We begin with an 86-residue minibinder resting two of its helices against the target, a DUF3052 domain-containing protein from a Micrococcales bacterium.

Target sequence: MHGASSWPLRRKHVSADAGSIDPEEAQRRASALHLDAGMTVQELNWDEDADPVIRSGIEAVIGGDLVDEDFDDVVDAVVMWWRDDDGDLVDGLVDAIGPLADHGVIWLMTPKPGREGHIESEDIADAAPTAGLQQTSTISAGSFWQGTRLVAPRSKR

Starting binder: GEEEYITLKEAFEILKELFKALGLPDAALETLMEIVKTRAARNGNKDRISKEDFDEAVRNYLARRERRSRKKEEYEERKRRGGERQ

Structure prediction before any mutation:
């Protein structure tokens, strides 16, 4: 028993949907994110509670693997998993913006209402503009997660 | 007083030396400086940050990076020792 003392593996929810992945369902769910083939998509703050169907679907849509936090170049979009115990959401969003291309998108994945780690919609709505982002939509990202689309405003200037 | 705040220029110099000592990349330094600036602006400050906010921002950022490394190491260990579940 090794490395478990402060590891987030103690989370109550581990994705129970990891059994059999239906490729058509994965692709349908990922199509709602409006990502394109050839995009570089960074995944942040992954843990075992992340939804494997949406992750698989995203990789199918973009035609490649998600890159992780160690990727050190510009990305077209970010998928960030965030629970209420993951710290200051504004800090997390600023962290996600760093490698993001102009007009890039952050899909903020948070637990749905009633699930462990849920973040109130008011808190997301407050955090986004503080981090310099505009919330444009929210979708279902499986049985546990919702995705909130956040876009960097055109800096114009 | 003065000891409650540092300027953003002082914050940058502190972080530059810290990240050099820790071997962390320039991109990480720039990201943490944006976090520091955002926290300062949230409190109405354009050129300084409270020492409390600065210390918290630094601690939380480094903790996130450490959790990332630990999760990656534990994942690789599980793959070596037994069956993989994803």
């Amino acid at each position: 028993m090794h490395g478990a003392s402060s590891w987030p593996l103690r989370r109550k929810h581990v994705s129970a949907d990891a059994g059999s992945i239906d490729p058509e369902e994965a692709q349908r769910r990922a199509s709602a994110l409006h990502l394109d083939a050839g995009m570089t998509v960074q995944e942040l703050n992954w843990d075992e509670d992340a939804d494997p169907v949406i992750r698989s679907g995203i990789e199918a849509v973009i035609g490649g693997d998600l890159v992780d936090e160690d990727f050190d170049d510009v990305v077209d979009a970010v998928v960030m998993w965030w629970r209420d115990d993951d710290g200051d959401l504004v800090d997390g969003l600023v962290d996600a913006i760093g490698p993001l291309a102009d007009h890039g998108v952050i899909w903020l994945m948070t637990p749905k209402p009633g699930r462990e780690g849920h973040i109130e919609s008011e808190d997301i709505a407050d955090a986004a503009p503080t981090a310099g982002l505009q919330q444009t939509s929210t979708i279902s990202a499986g049985s546990f997660w919702q995705g909130t689309r956040l876009v960097a405003p055109r800096s114009k200037r | 007083g003065e000891e409650e705040y540092i300027t953003l220029k002082e914050a940058f110099e502190i972080l530059k030396e810290l990240f050099k000592a820790l071997g962390l990349p320039d991109a990480a330094l720039e990201t943490l400086m944006e976090i520091v600036k955002t926290r300062a602006a949230r409190n109405g400050n354009k050129d300084r940050i409270s020492k409390e906010d600065f210390d918290e921002a630094v601690r939380n950022y480094l903790a996130r990076r450490e959790r990332r490394s630990r999760k990656k190491e534990e994942y690789e260990e599980r793959k070596r020792r037994g069956g993989e579940r994803q």

All the structures here, and all the changes in binding, come from a model's predictions rather than from measurement.

On the binder's second helix, Thr31, Ile35 and Thr38 lie along a target helix bearing Asp91, Val94 and Asp95, while Arg39 and Arg42 each form salt bridges with the target's Asp88 and Asp91. On the third helix, Arg64 meets the target's Trp82 and Asp95, and Arg68, Lys71, Lys72 and Arg78 reach its acidic loops. Each trial makes swaps in the best binder so far, which we call the template.

## Trial 1

For the binder carrying Ile35→Met and Arg42→Tyr, predicted association is disfavored relative to the template. The model cannot place this variant reliably, so we reason from the old contacts. Ile35 sits against the target's Asp91 and Val94, and Arg42 pairs with two target aspartates. Tyrosine cannot supply that positive charge, though either swap could be responsible.

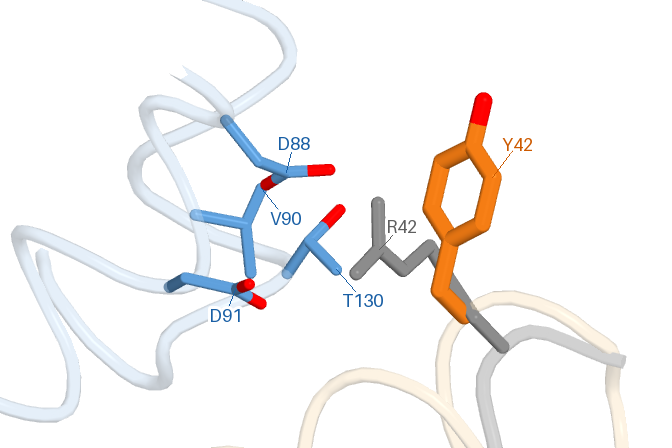
Arg42→Tyr near the target's Asp88 and Asp91, with the variant overlaid on the template's pose; old side chains are gray, new ones orange and target residues blue. Only one of the repeated predictions is pictured each time, with dashes for its possible hydrogen bonds; some don't hold up in repeat predictions, and the text doesn't count them.

## Trial 2

It would seem that Glu34→Gln with Arg42→Gln leaves predicted affinity far lower, again without a dependable pose. In the template, Glu34 only grazes the target's Val94, whereas Arg42 makes two salt bridges and touches the target's Val90 and Thr130. Both setbacks remove this arginine, which suggests that its charge matters.

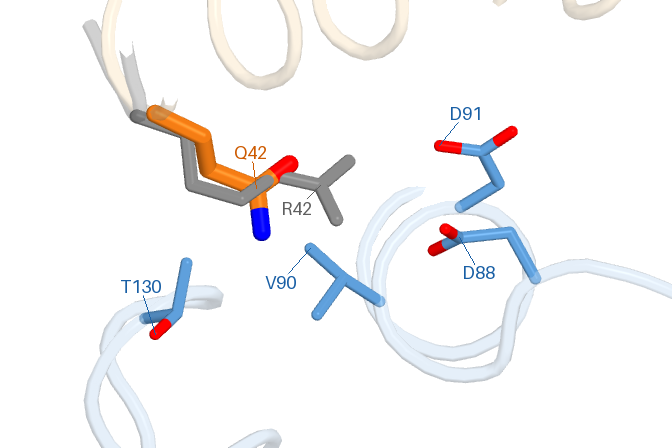
Arg42→Gln with the target's Asp88, Val90, Asp91 and Thr130.

## Trial 3

With Lys71→Trp and Glu74→Thr, the binder is predicted to hold the target about as tightly. Lys71's hydrogen bond to the backbone of the target's Trp46 disappears, but the pose shifts and both new side chains lean on that tryptophan. Perhaps the packing offsets the lost bond. We keep the template.

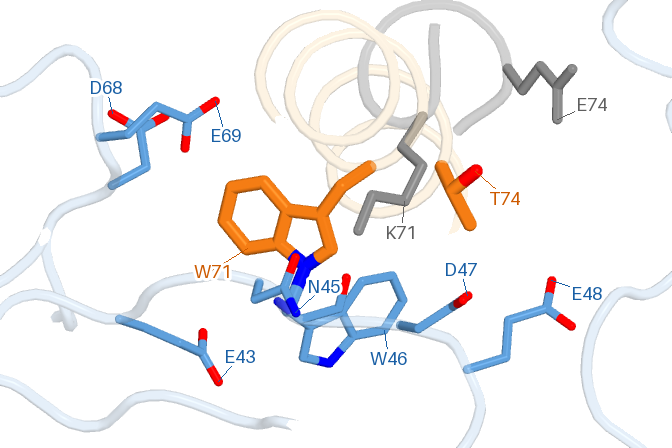
Lys71→Trp and Glu74→Thr beside the target's Trp46, Asp47 and Glu48.

## Trial 4

For the binder carrying Arg64→Phe and Glu74→Gln, modelled association is less favorable, and its placement is uncertain. Glu74 has no lasting contact to lose, but Arg64 both lies against the target's Trp82 and pairs with its Asp95. Phenylalanine might manage the packing but cannot make the salt bridge, so it is the likelier cause.

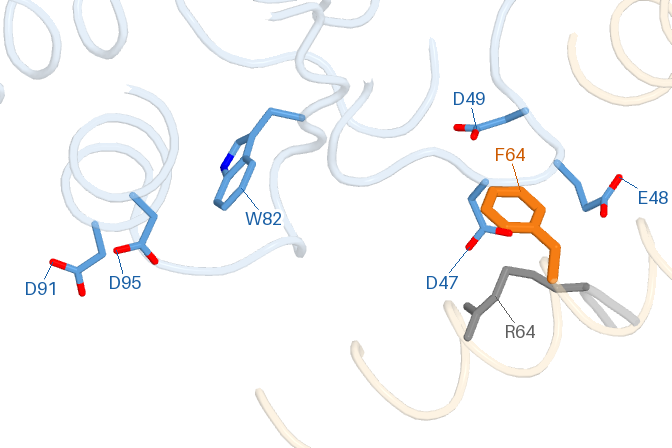
Arg64→Phe near the target's Trp82 and Asp95.

## Trial 5

It would seem that Arg39→Asn with Arg68→Gln leaves computed affinity much lower. No trustworthy pose emerges. In the template, Arg39 bridges the target's Asp88 and Asp91, and Arg68 rests on its Glu69. Short, neutral asparagine offers neither the reach nor the charge of Arg39, but this pair cannot tell us which loss matters.

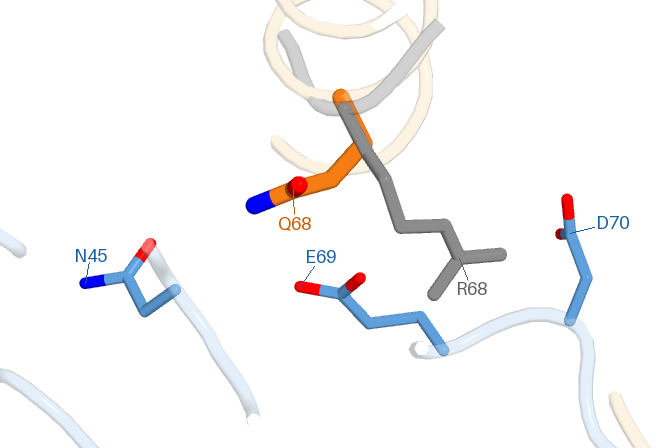
Arg68→Gln near the target's Asn45, Glu69 and Asp70, with the variant overlaid on the template's pose.

## Trial 6

With Ala27→Lys and Arg68→Met, the binder is predicted to bind more tightly. The pose moves, and Lys27 hydrogen-bonds to the backbone of the target's Phe71, where alanine made no regular contact. Flexible, nonpolar Met68 still touches the target's Glu69 and adds its Leu44 and Asn45. Either swap could help, and both enter the template. Position 68 can evidently do without a charge, which points to Arg39 in the previous trial.

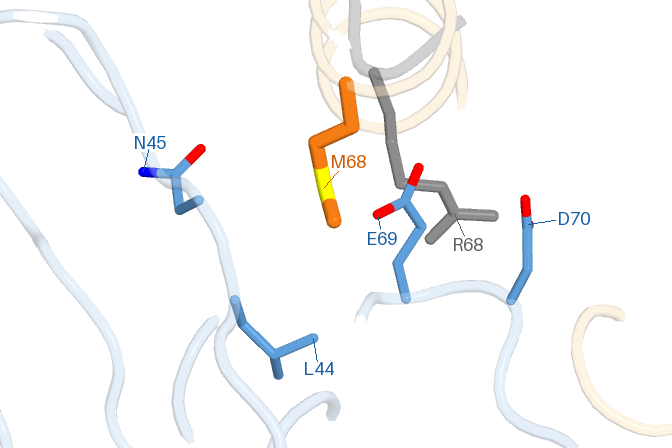
Arg68→Met among the target's Leu44, Asn45, Glu69 and Asp70.

## Trial 7

For the binder carrying Ile35→Leu and Arg67→Asp, predicted association is on par with the template, which stays. Although the pose shifts, leucine covers the target's Asp91 and Val94 as isoleucine does. Asp67 lets go of the target, losing a salt bridge to its Asp86 but also escaping the like charges of its Arg10 and Arg11. Those effects may cancel.

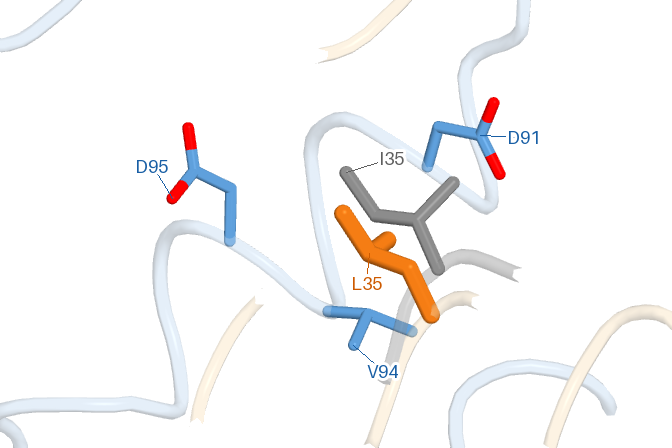
Ile35→Leu against the target's Asp91, Val94 and Asp95.

## Trial 8

It would seem that Thr38→Val with Arg70→Ala leaves predicted affinity higher, and we carry both forward. Valine has a methyl where threonine has a hydroxyl, plausibly a better match for the target's Val94, which both touch. Position 70 makes no persistent contact either way. The binder also resettles: its Glu74 reaches the target's Trp46, albeit near the like-charged Glu48, its Tyr75 hydrogen-bonds to the target's Glu43, and its Met68 leaves the target's Leu44. The gain may therefore be spread across the interface.

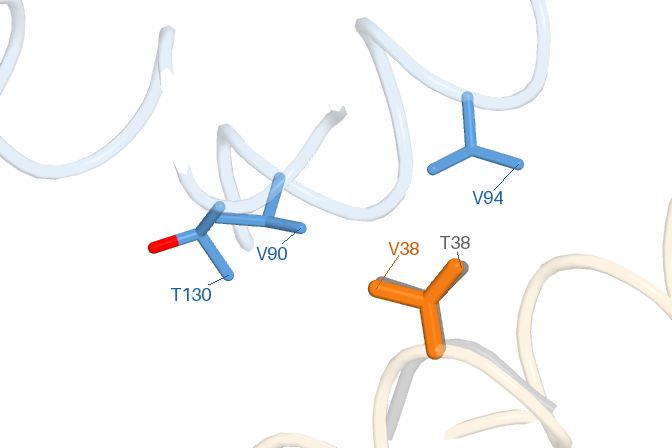
Thr38→Val beside the target's Val90, Val94 and Thr130.

## Trial 9

With Arg81→Leu and Gly83→His, the binder is expected to bind about as tightly. Both positions lie toward the end of the third helix and make no sustained target contact before or after, which fits the result. The template stands.

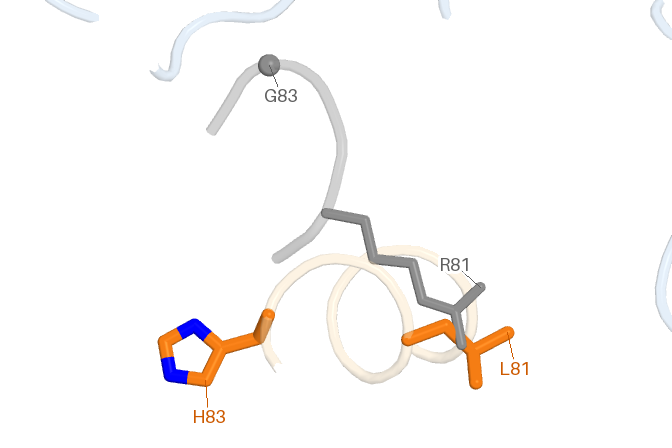
Arg81→Leu and Gly83→His, with the template overlaid on the new pose and no target residue close enough to draw.

## Trial 10

For the binder carrying Arg65→Lys and Arg78→Ala, predicted association is favored over the template. Lys65 forms a salt bridge with the target's Asp95 that the longer arginine does not. Arg78, which by now rests on the target's Trp46, gives way to an alanine that keeps that contact with much less bulk. The new bridge is a tempting explanation, but the swaps come together, and both join the template.

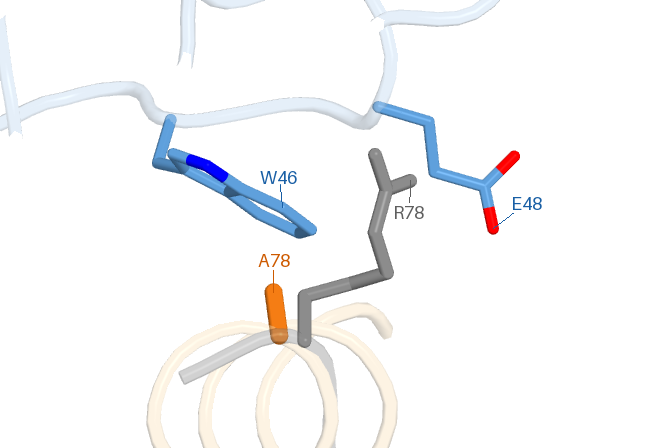
Arg78→Ala near the target's Trp46 and Glu48.

## Trial 11

It would seem that Lys71→His with Glu74→Ile leaves modelled affinity lower. In this template, Lys71 has a salt bridge to the target's Asp47; histidine, shorter and mostly neutral, keeps only the touch. Ile74 rests on the target's Trp46 and Glu48 and removes a like-charge pairing, so the lost bridge looks the more probable cost.

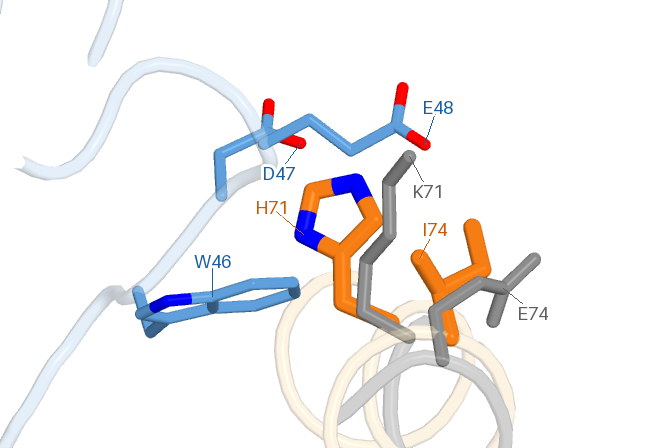
Lys71→His and Glu74→Ile along the target's Trp46, Asp47 and Glu48.

## Trial 12

With Ile35→Lys and Met68→Lys, the binder is predicted to bind less tightly. Lys35 keeps isoleucine's contacts and gains a salt bridge to the target's Asp95, but the binder's Lys65 loses its own, and its Thr31 and Val38 come off that target helix. Lys68 loses the target's Asn45, and the binder's Glu74 nears the like-charged target Asp47. Even on an acidic surface, added positive charge may cost more in packing than it earns.

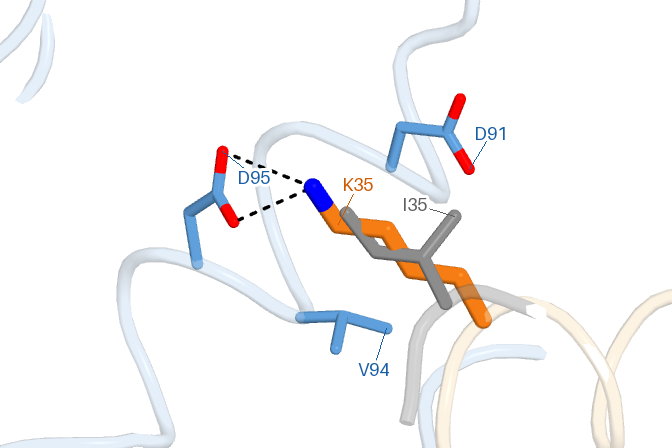
Ile35→Lys at the target's Asp91, Val94 and Asp95.

## Trial 13

For the binder carrying Lys79→Arg and Arg80→Gly, computed association is level with the template, so neither is kept. Lys79 only brushes the target. Arg79 hydrogen-bonds to the backbone of the target's Leu66 but approaches its positive Arg55, possibly an even trade. Position 80 stays clear of the interface.

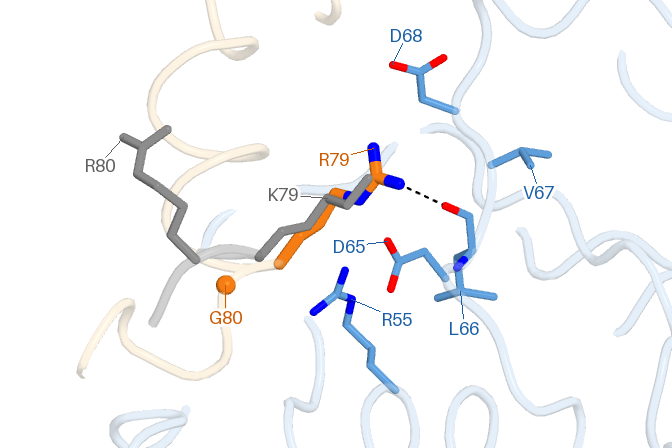
Lys79→Arg and Arg80→Gly, shown with the target's Arg55, Asp65 and Leu66.

## Trial 14

It would seem that Ser69→Arg with Glu74→Ile leaves predicted affinity about where it was, and the template is unchanged. Arg69, like serine, scarcely reaches the target's Glu69. Ile74 trades contact with the target's Trp46 for packing on its Glu48, without the repulsion. Since Ile74 is tolerated here, Lys71→His becomes the stronger suspect in trial 11.

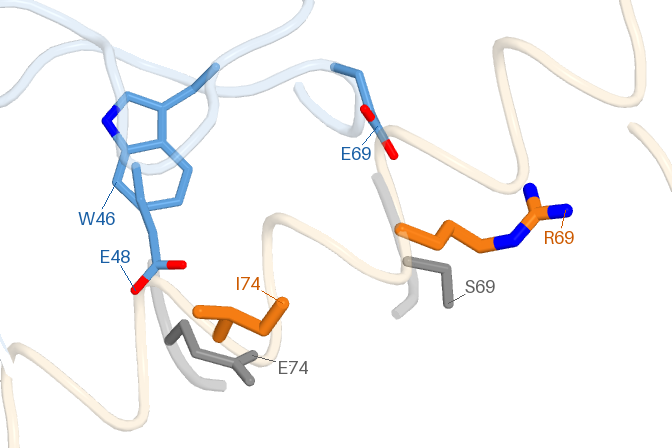
Glu74→Ile and Ser69→Arg with the target's Trp46, Glu48 and Glu69.

## Trial 15

With Arg64→Val and Arg67→His, the binder is predicted to bind far less tightly, and the model finds no convincing pose. Valine lacks the length and charge with which Arg64 spans the target's Trp82 and Asp95. Arg67's hydrogen bond to the backbone of the target's Asp86 is also at stake, but replacing Arg67 was tolerated in trial 7, so we suspect position 64.

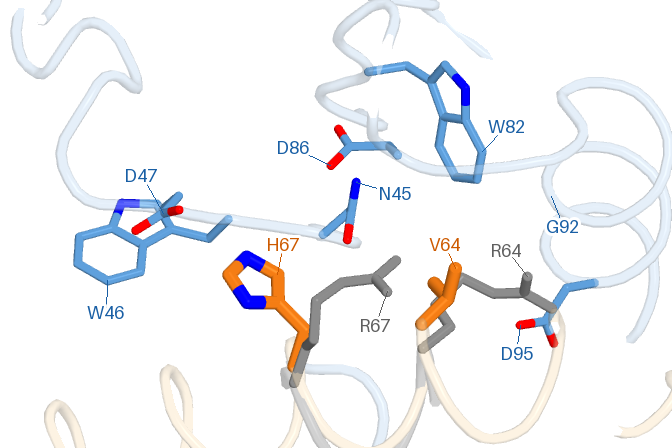
Arg64→Val and Arg67→His near the target's Trp82, Asp86 and Asp95, with the variant overlaid on the template's pose.

## What this target wants

The best design is the template from trial 10, carrying Ala27→Lys, Thr38→Val, Arg65→Lys, Arg68→Met, Arg70→Ala and Arg78→Ala. Its interface is modelled with confidence, and its predicted binding is far better than at the start.

Final binder: GEEEYITLKEAFEILKELFKALGLPDKALETLMEIVKVRAARNGNKDRISKEDFDEAVRNYLARKERMSAKKEEYEEAKRRGGERQ

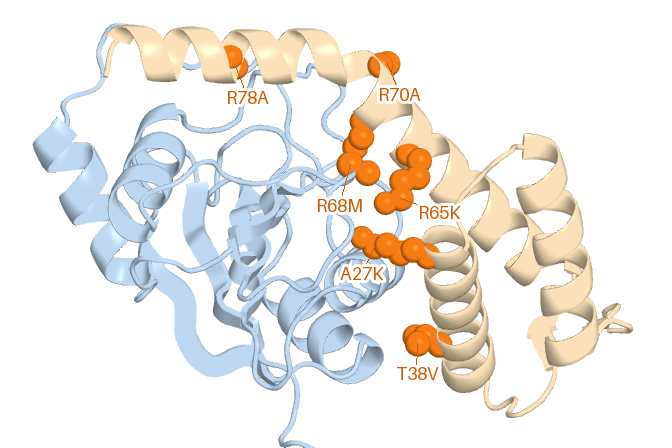
The whole final complex, with the target pale blue, the binder pale orange and side chains that differ from the start as orange spheres.

The predictions favor long, positive side chains where the binder meets the target's aspartates: Arg39 and Arg42 at Asp88 and its surroundings, Arg64 and Lys65 at Asp95, and, in the final pose, Lys71 at Asp47. Alongside these they favor nonpolar packing, with the binder's Ile35 (or leucine) and Val38 over the target's Val94, and its Met68 against the target's Asn45 and Glu69. Alanine suffices at binder position 78, beside the target's Trp46, and positions 80, 81 and 83 appear forgiving.

Because the swaps come in pairs, these assignments remain inferences. Still, the predictions argue against giving up the arginines at binder positions 39, 42 and 64, and against putting lysines at both 35 and 68 simply because the target is acidic.